Interviewer: Which surface of the target does the binder cover?

Designer: The target is a thioredoxin from Pontimonas, possibly just one domain of it. The site runs from a helix through a short loop into a strand, and mixes acidic side chains with nonpolar ones. All structures and binding effects here come from computation, with none measured.

Interviewer: The target sequence is: MPVTITLIGKPGCHLCDDARAVIAEVADDALDVEFDEVSLDDNPLWSELYGELIPVVLVNGKELAHWRVDKKELSHAVNTALAEAS

The binder is a nanobody, numbered sequentially along its chain, and starts as: QVQLVESGGGSVQAGGSLRLSCAASGSSISISTAGWYRQAPGKQRELVAAIYRNGRTEYADFVKGRFTISRDNAKNTVYLQMNSLKPEDTAVYYCKAKIRYLDPTGRYYPYWGQGTQVTVSS

This is the structural model for those sequences.
Amino acid sequence: MPVTITLIGKPGCHLCDDARAVIAEVADDALDVEFDEVSLDDNPLWSELYGELIPVVLVNGKELAHWRVDKKELSHAVNTALAEAS
Amino acid sequence: QVQLVESGGGSVQAGGSLRLSCAASGSSISISTAGWYRQAPGKQRELVAAIYRNGRTEYADFVKGRFTISRDNAKNTVYLQMNSLKPEDTAVYYCKAKIRYLDPTGRYYPYWGQGTQVTVSS
Repeated sequence: MPVTITLIGKPGCHLCDDARAVIAEVADDALDVEFDEVSLDDNPLWSELYGELIPVVLVNGKELAHWRVDKKELSHAVNTALAEAS
Repeated sequence: QVQLVESGGGSVQAGGSLRLSCAASGSSISISTAGWYRQAPGKQRELVAAIYRNGRTEYADFVKGRFTISRDNAKNTVYLQMNSLKPEDTAVYYCKAKIRYLDPTGRYYPYWGQGTQVTVSS
């Protein structure tokens, strides 16, 4: 099963653009890592949960970070999740 | 749109060789990482080999030096050379690739081929 990184954000969000760039560095050059984006505009339940925390970064549905994400921390969480899935 | 098309599968006797190809169709595409998975009946799909944008490769332990993954970026094609084939290698082989195609954000997305059957008889 691939590991999924989820970015929760919204259009026009500069911090979301920064987070997206970090996630892309980890996900785009990894075969078993998928990157999924969710907009609060399309997800009312998630807007209630995450509205003041965006951008939120999840790894396999578990919150790793909000507002900013560190590449080393993301890579570690992803590698840990990949090892557990094997 | 982008399609991954596998070819080169078929039947071979144990000890034989096959070369699988996975061609990405489409204009103005870029491939970041790609790989081969296999799935035997009743088993989970498993990674066989991966090749990364920088040319680094990884292999599953069961490969034990028998297979070689390679790529030709000019042809947008990924290959799996399979030597010293064993009956245990019998499976459907799937190509997976991270491809950037006409995306204004420049993101790569995963694509899967439809699979090609490899059958190794003793």

What does G106R+P110L do to it?

Designer: Predicted binding is greatly improved, and this mutant becomes the incumbent. The start has no reliable pose. Now, in CDR3, L110 rests against the target's P2, D32 and E34 and makes a backbone hydrogen bond to E34, while R106 only grazes target F35. Proline lacks a backbone NH, so replacing it may help the loop pair with the strand, though the two changes share the credit.

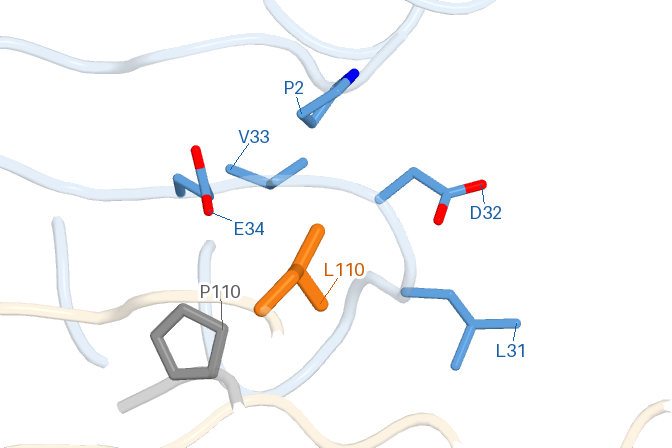
P110L is shown near target P2, D32 and E34, with the old side chain gray, the new one orange and target residues blue. In every panel, a dashed line is a polar contact in that particular model; the discussion ignores those that don't recur across predictions.

Interviewer: What about K98Q, also in CDR3?

Designer: It is predicted to strengthen binding, and is carried forward. Both lysine and glutamine hydrogen-bond to the backbone of target A27, A30 and V33. Elsewhere, binder R106 gains contact with target R20, and binder Y108 with target E34. A neutral amide may be easier to bury against this backbone than a charge.

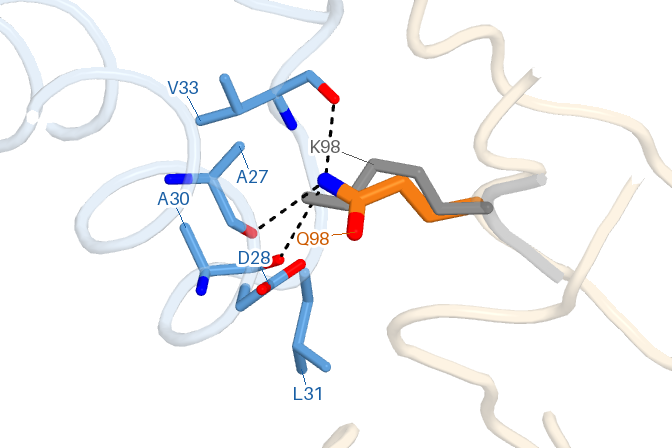
K98Q is shown with target A27, A30 and V33.

Interviewer: And Y52I+Y109D?

Designer: Predicted binding is sharply reduced, and no dependable pose remains. In the incumbent, Y52 of CDR2 covers target D29, A30 and L31, while Y109 of CDR3 lies against target E34 and D36 and hydrogen-bonds to the latter. Losing the ring at 52 or putting an acid near acids could hurt, but this pair cannot separate them.

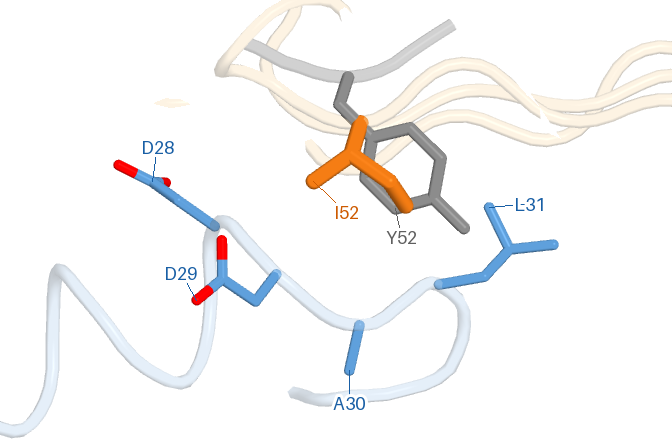
Y52I is shown with target D29, A30 and L31.

Interviewer: How does L110I compare?

Designer: Predicted binding is essentially unchanged, so leucine stays. Isoleucine keeps the contacts with target P2, D32 and E34 and the backbone bond, and adds V33, while binder R106 leaves target R20. Either aliphatic shape seems to fit.

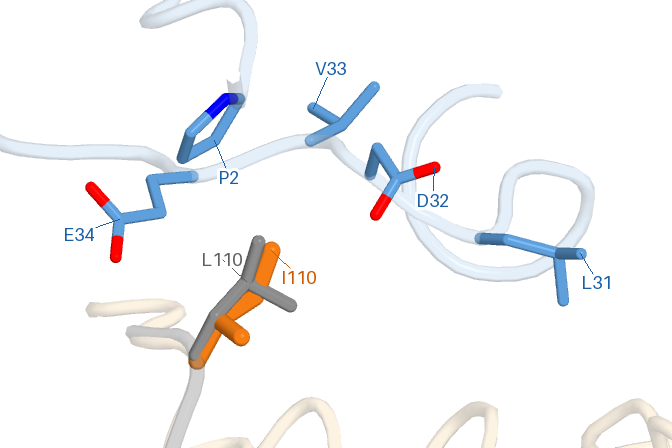
L110I is shown with target P2, D32, V33 and E34.

Interviewer: What happens with A50W in CDR2?

Designer: It is far inferior by the score. The binder's small A50 sits against target L31, and with tryptophan there the complex has no reliable pose. I infer that there is too little room for so large a ring.

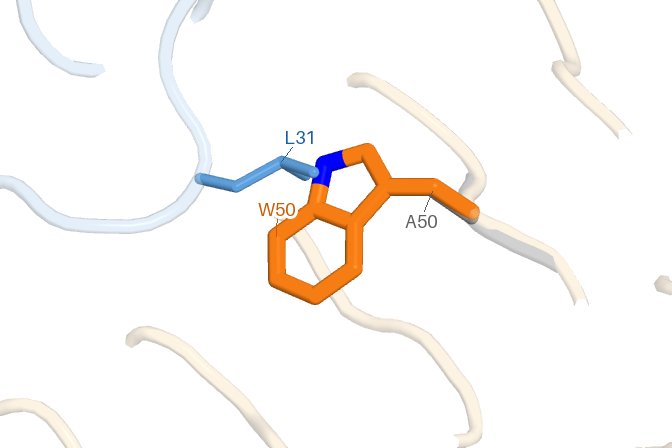
A50W, laid onto the earlier design's pose, is shown with target L31.

Interviewer: And L110Y?

Designer: This is predicted to weaken binding greatly. Tyrosine keeps target P2, E34 and the backbone bond but loses D32, and binder Y52 comes away from target L31. The ring probably fits less well than a compact aliphatic group and disturbs the packing on the target's loop.

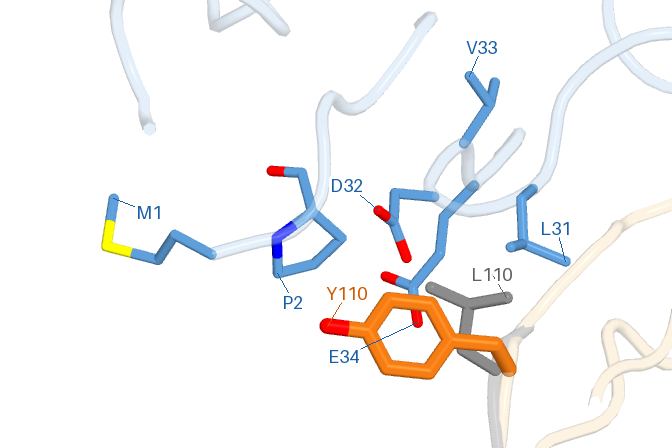
L110Y is shown with target P2, D32 and E34.

Interviewer: What does Y52L+Y108F do?

Designer: Predicted binding is reduced. L52 touches only target D29, giving up A30 and L31. In CDR3, Y108 lies across target A24, A27, D28, E34 and F35, hydrogen-bonding to D28 and pairing backbones with F35. F108 keeps that pairing but trades A24 and D28 for I23 and V33. Binder R53 and R100 gain salt bridges to target D28, while binder S32 loses its bond to D28 and R56 its bridge to D29. With so much rearranged, neither change can be blamed alone.

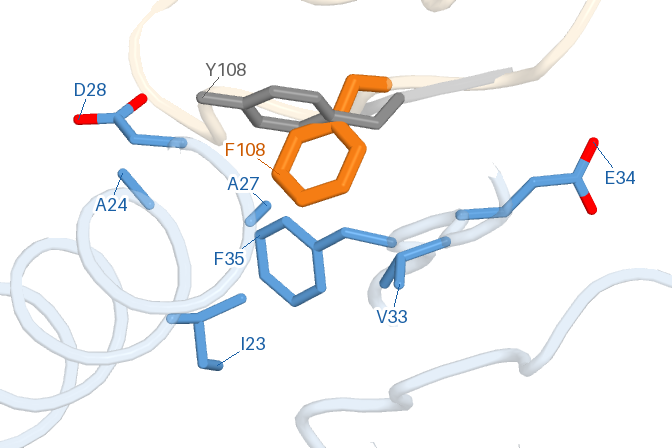
Y108F is shown with target I23, A24, A27, D28 and F35.

Interviewer: What about Y108H by itself?

Designer: The mutant is much inferior by the score. Histidine retains target A24, A27 and F35, including the backbone pairing, but loses D28 and E34. Binder Q98 also loses its bond to target A30, and a new salt bridge from binder R100 to D28 does not compensate. The smaller, more polar ring seems unable to span the patch.

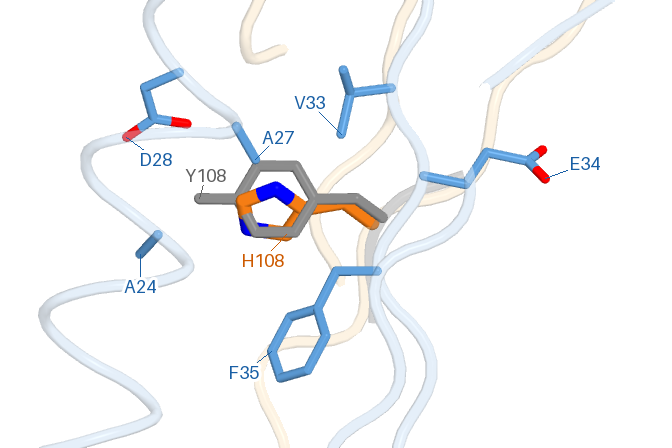
Y108H is shown with target A24, A27, D28, E34 and F35.

Interviewer: And Y109E?

Designer: Predicted binding stays about level, and the incumbent stands. Tyrosine's contacts with target E34 and D36 give way to a glancing touch on E34, so they appear dispensable. That an acid is tolerated here casts suspicion on Y52I in the earlier pair, although aspartate is not glutamate.

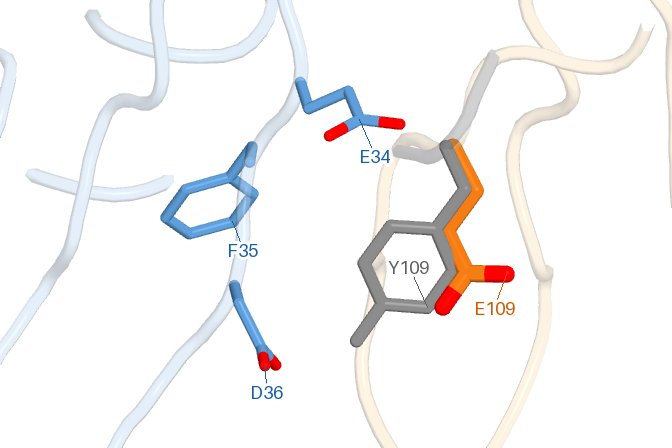
Y109E is shown with target E34 and D36.

Interviewer: How does R53K fare in CDR2?

Designer: By the score it is a tie, and arginine remains. Both side chains lie against target D28, and both offer a positive charge to that acidic neighbor.

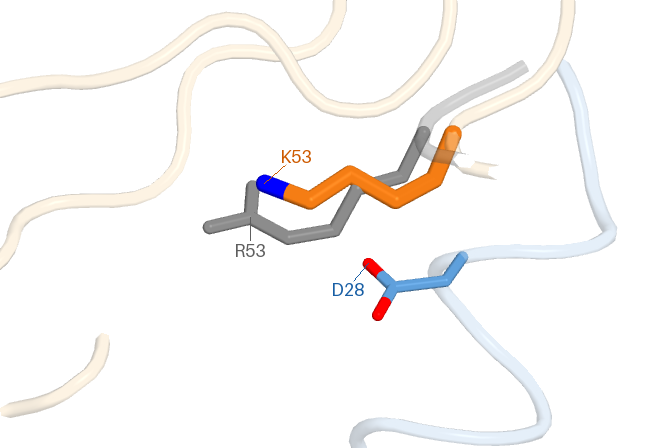
R53K is shown with target D28.

Interviewer: What about Y108K?

Designer: Predicted binding is greatly reduced. The model can no longer place the binder with confidence. A flexible, charged chain presumably cannot replace tyrosine's broad face between the target's helix and strand, even with acids nearby.

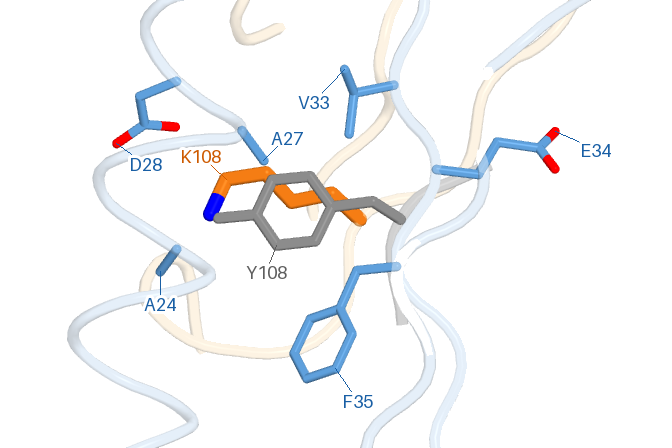
Y108K is shown with target A24, A27, D28 and F35.

Interviewer: And R106L?

Designer: It is superior by the score and becomes the incumbent. R106 holds its positive charge close to target R20. Leucine packs against both R20 and F35, so it likely removes repulsion while adding nonpolar contact. Binder R53 also gains a salt bridge to target D28, and binder Q98 now touches target V33.

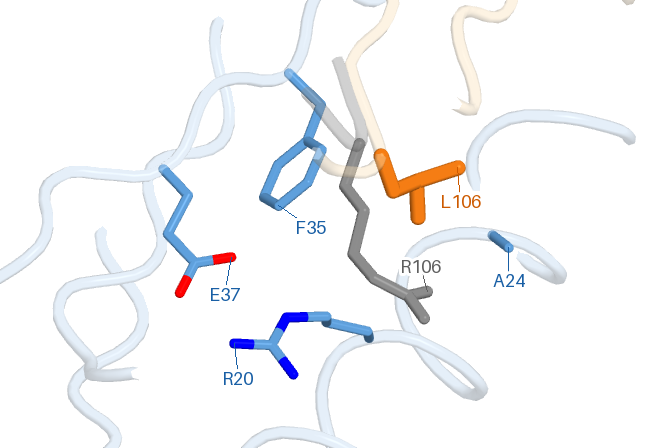
R106L is shown with target R20 and F35.

Interviewer: What does R53E+Q98I do?

Designer: The pair is predicted to weaken binding severely. No trustworthy pose survives. Glutamate would put a negative charge where R53 bridges to target D28, and isoleucine's side chain cannot make Q98's hydrogen bonds to the target's backbone. Either could account for it.

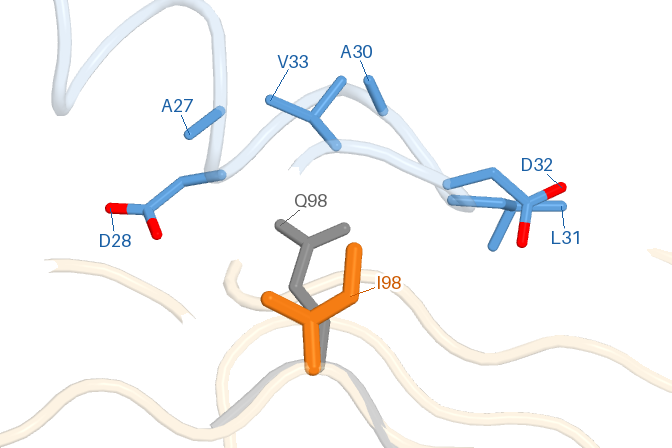
Q98I, laid onto the earlier design's pose, is shown with target A27, A30 and V33.

Interviewer: And T33P+L110N?

Designer: Predicted binding is much reduced. In CDR1, T33 touches target D28, A30 and L31 and hydrogen-bonds to the backbone of A30. Proline, which cannot donate such a bond, loses A30 altogether. N110 keeps its hold on target E34 but loses P2 and D32, and binder L106 leaves target R20. Both positions lose packing, so the cause may be shared.

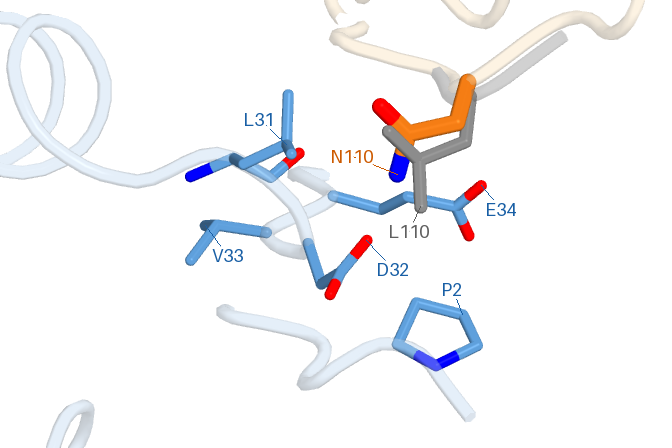
L110N is shown with target P2, D32 and E34.

Interviewer: What about T33I+Y52V?

Designer: This mutant falls far below the incumbent by the score. I33 still lies on the target's loop but has no hydroxyl and loses the bond to A30. V52 merely brushes target D28 and D29. Binder A50, R53 and Q98 also lose packing on target L31, D28 and V33, respectively. The grip on the loop seems to loosen, through either change or both.

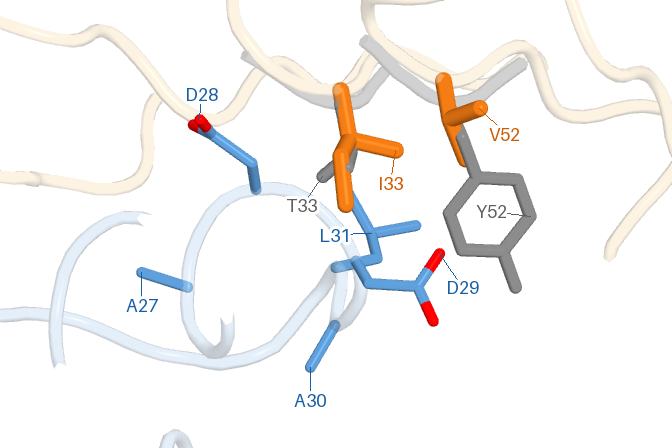
T33I+Y52V is shown with target D28, D29, A30 and L31.

Interviewer: How does Y52F compare?

Designer: Predicted binding is about the same, and tyrosine is kept. Phenylalanine covers the same target D29, A30 and L31, which suggests that the ring does the work and the hydroxyl adds little.

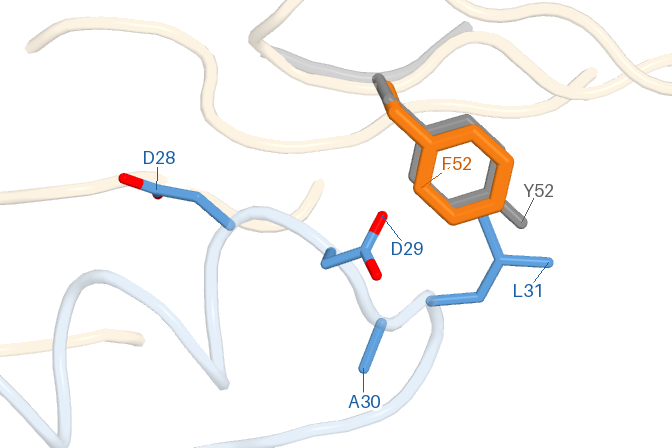
Y52F is shown with target D29, A30 and L31.

Interviewer: And Y52R+R107L?

Designer: Together they are predicted to weaken binding greatly. The pose shifts. R52 keeps target L31 and bonds to the backbone of V33, but leaves D29 and A30. In CDR3, R107 lies against target D36, whereas L107 just skims target N60. Binder R53 loses its bridge to D28, and binder L106 its contact with R20. Losing the ring, or the charge beside D36, may unseat the binder.

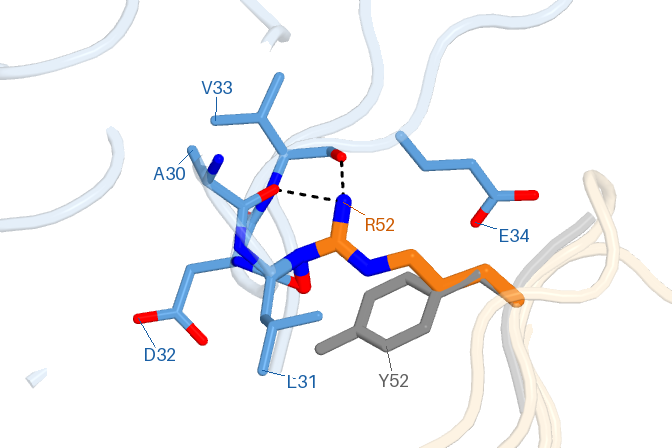
Y52R is shown with target A30, L31 and V33, with the old binder laid onto the new pose.

Interviewer: What about R56K in CDR2?

Designer: Predicted binding is effectively unchanged, so R56 stays. Lysine makes the same salt bridge to target D29, and either positive group appears to serve.

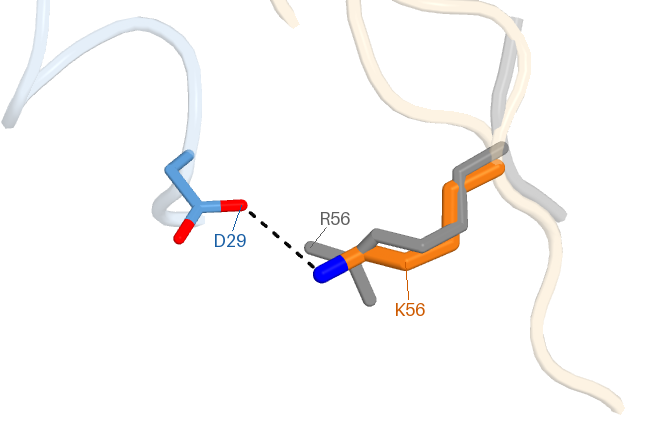
R56K is shown with target D29.

Interviewer: Which design is best overall?

Designer: The one carrying K98Q+G106L+P110L relative to the start. Its predicted binding is greatly improved, and its interface is modelled with confidence.

Its sequence is: QVQLVESGGGSVQAGGSLRLSCAASGSSISISTAGWYRQAPGKQRELVAAIYRNGRTEYADFVKGRFTISRDNAKNTVYLQMNSLKPEDTAVYYCKAQIRYLDPTLRYYLYWGQGTQVTVSS

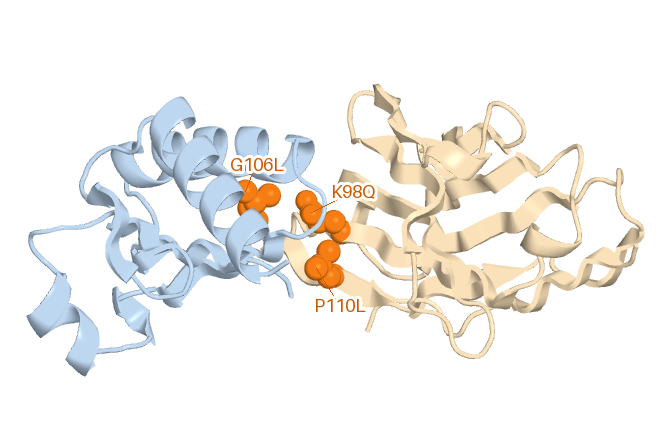
The final complex has the target pale blue, the binder pale orange and the changed side chains K98Q, G106L and P110L as orange spheres.

Interviewer: So what does this target want from a binder?

Designer: The predictions favor a CDR3 that runs along the target's strand, with backbone bonds from binder 108 to F35 and from binder 110 to E34. They favor tyrosine at 108, leucine or isoleucine at 110, leucine at 106 against target R20 and F35, and glutamine at 98 for the target's exposed backbone.

Against the target's loop, they favor a small residue at binder 50, an aromatic ring at 52 and threonine at 33, though the cases for needing the last two rest on paired changes. Positive binder residues 53, 56 and 96 meet target D28, D29 and D32, with lysine as good as arginine at 53 and 56. Binder 109 appears forgiving.

The predictions argue against bulk at 50, tyrosine at 110, histidine or lysine at 108, and a positive charge at 106 facing target R20.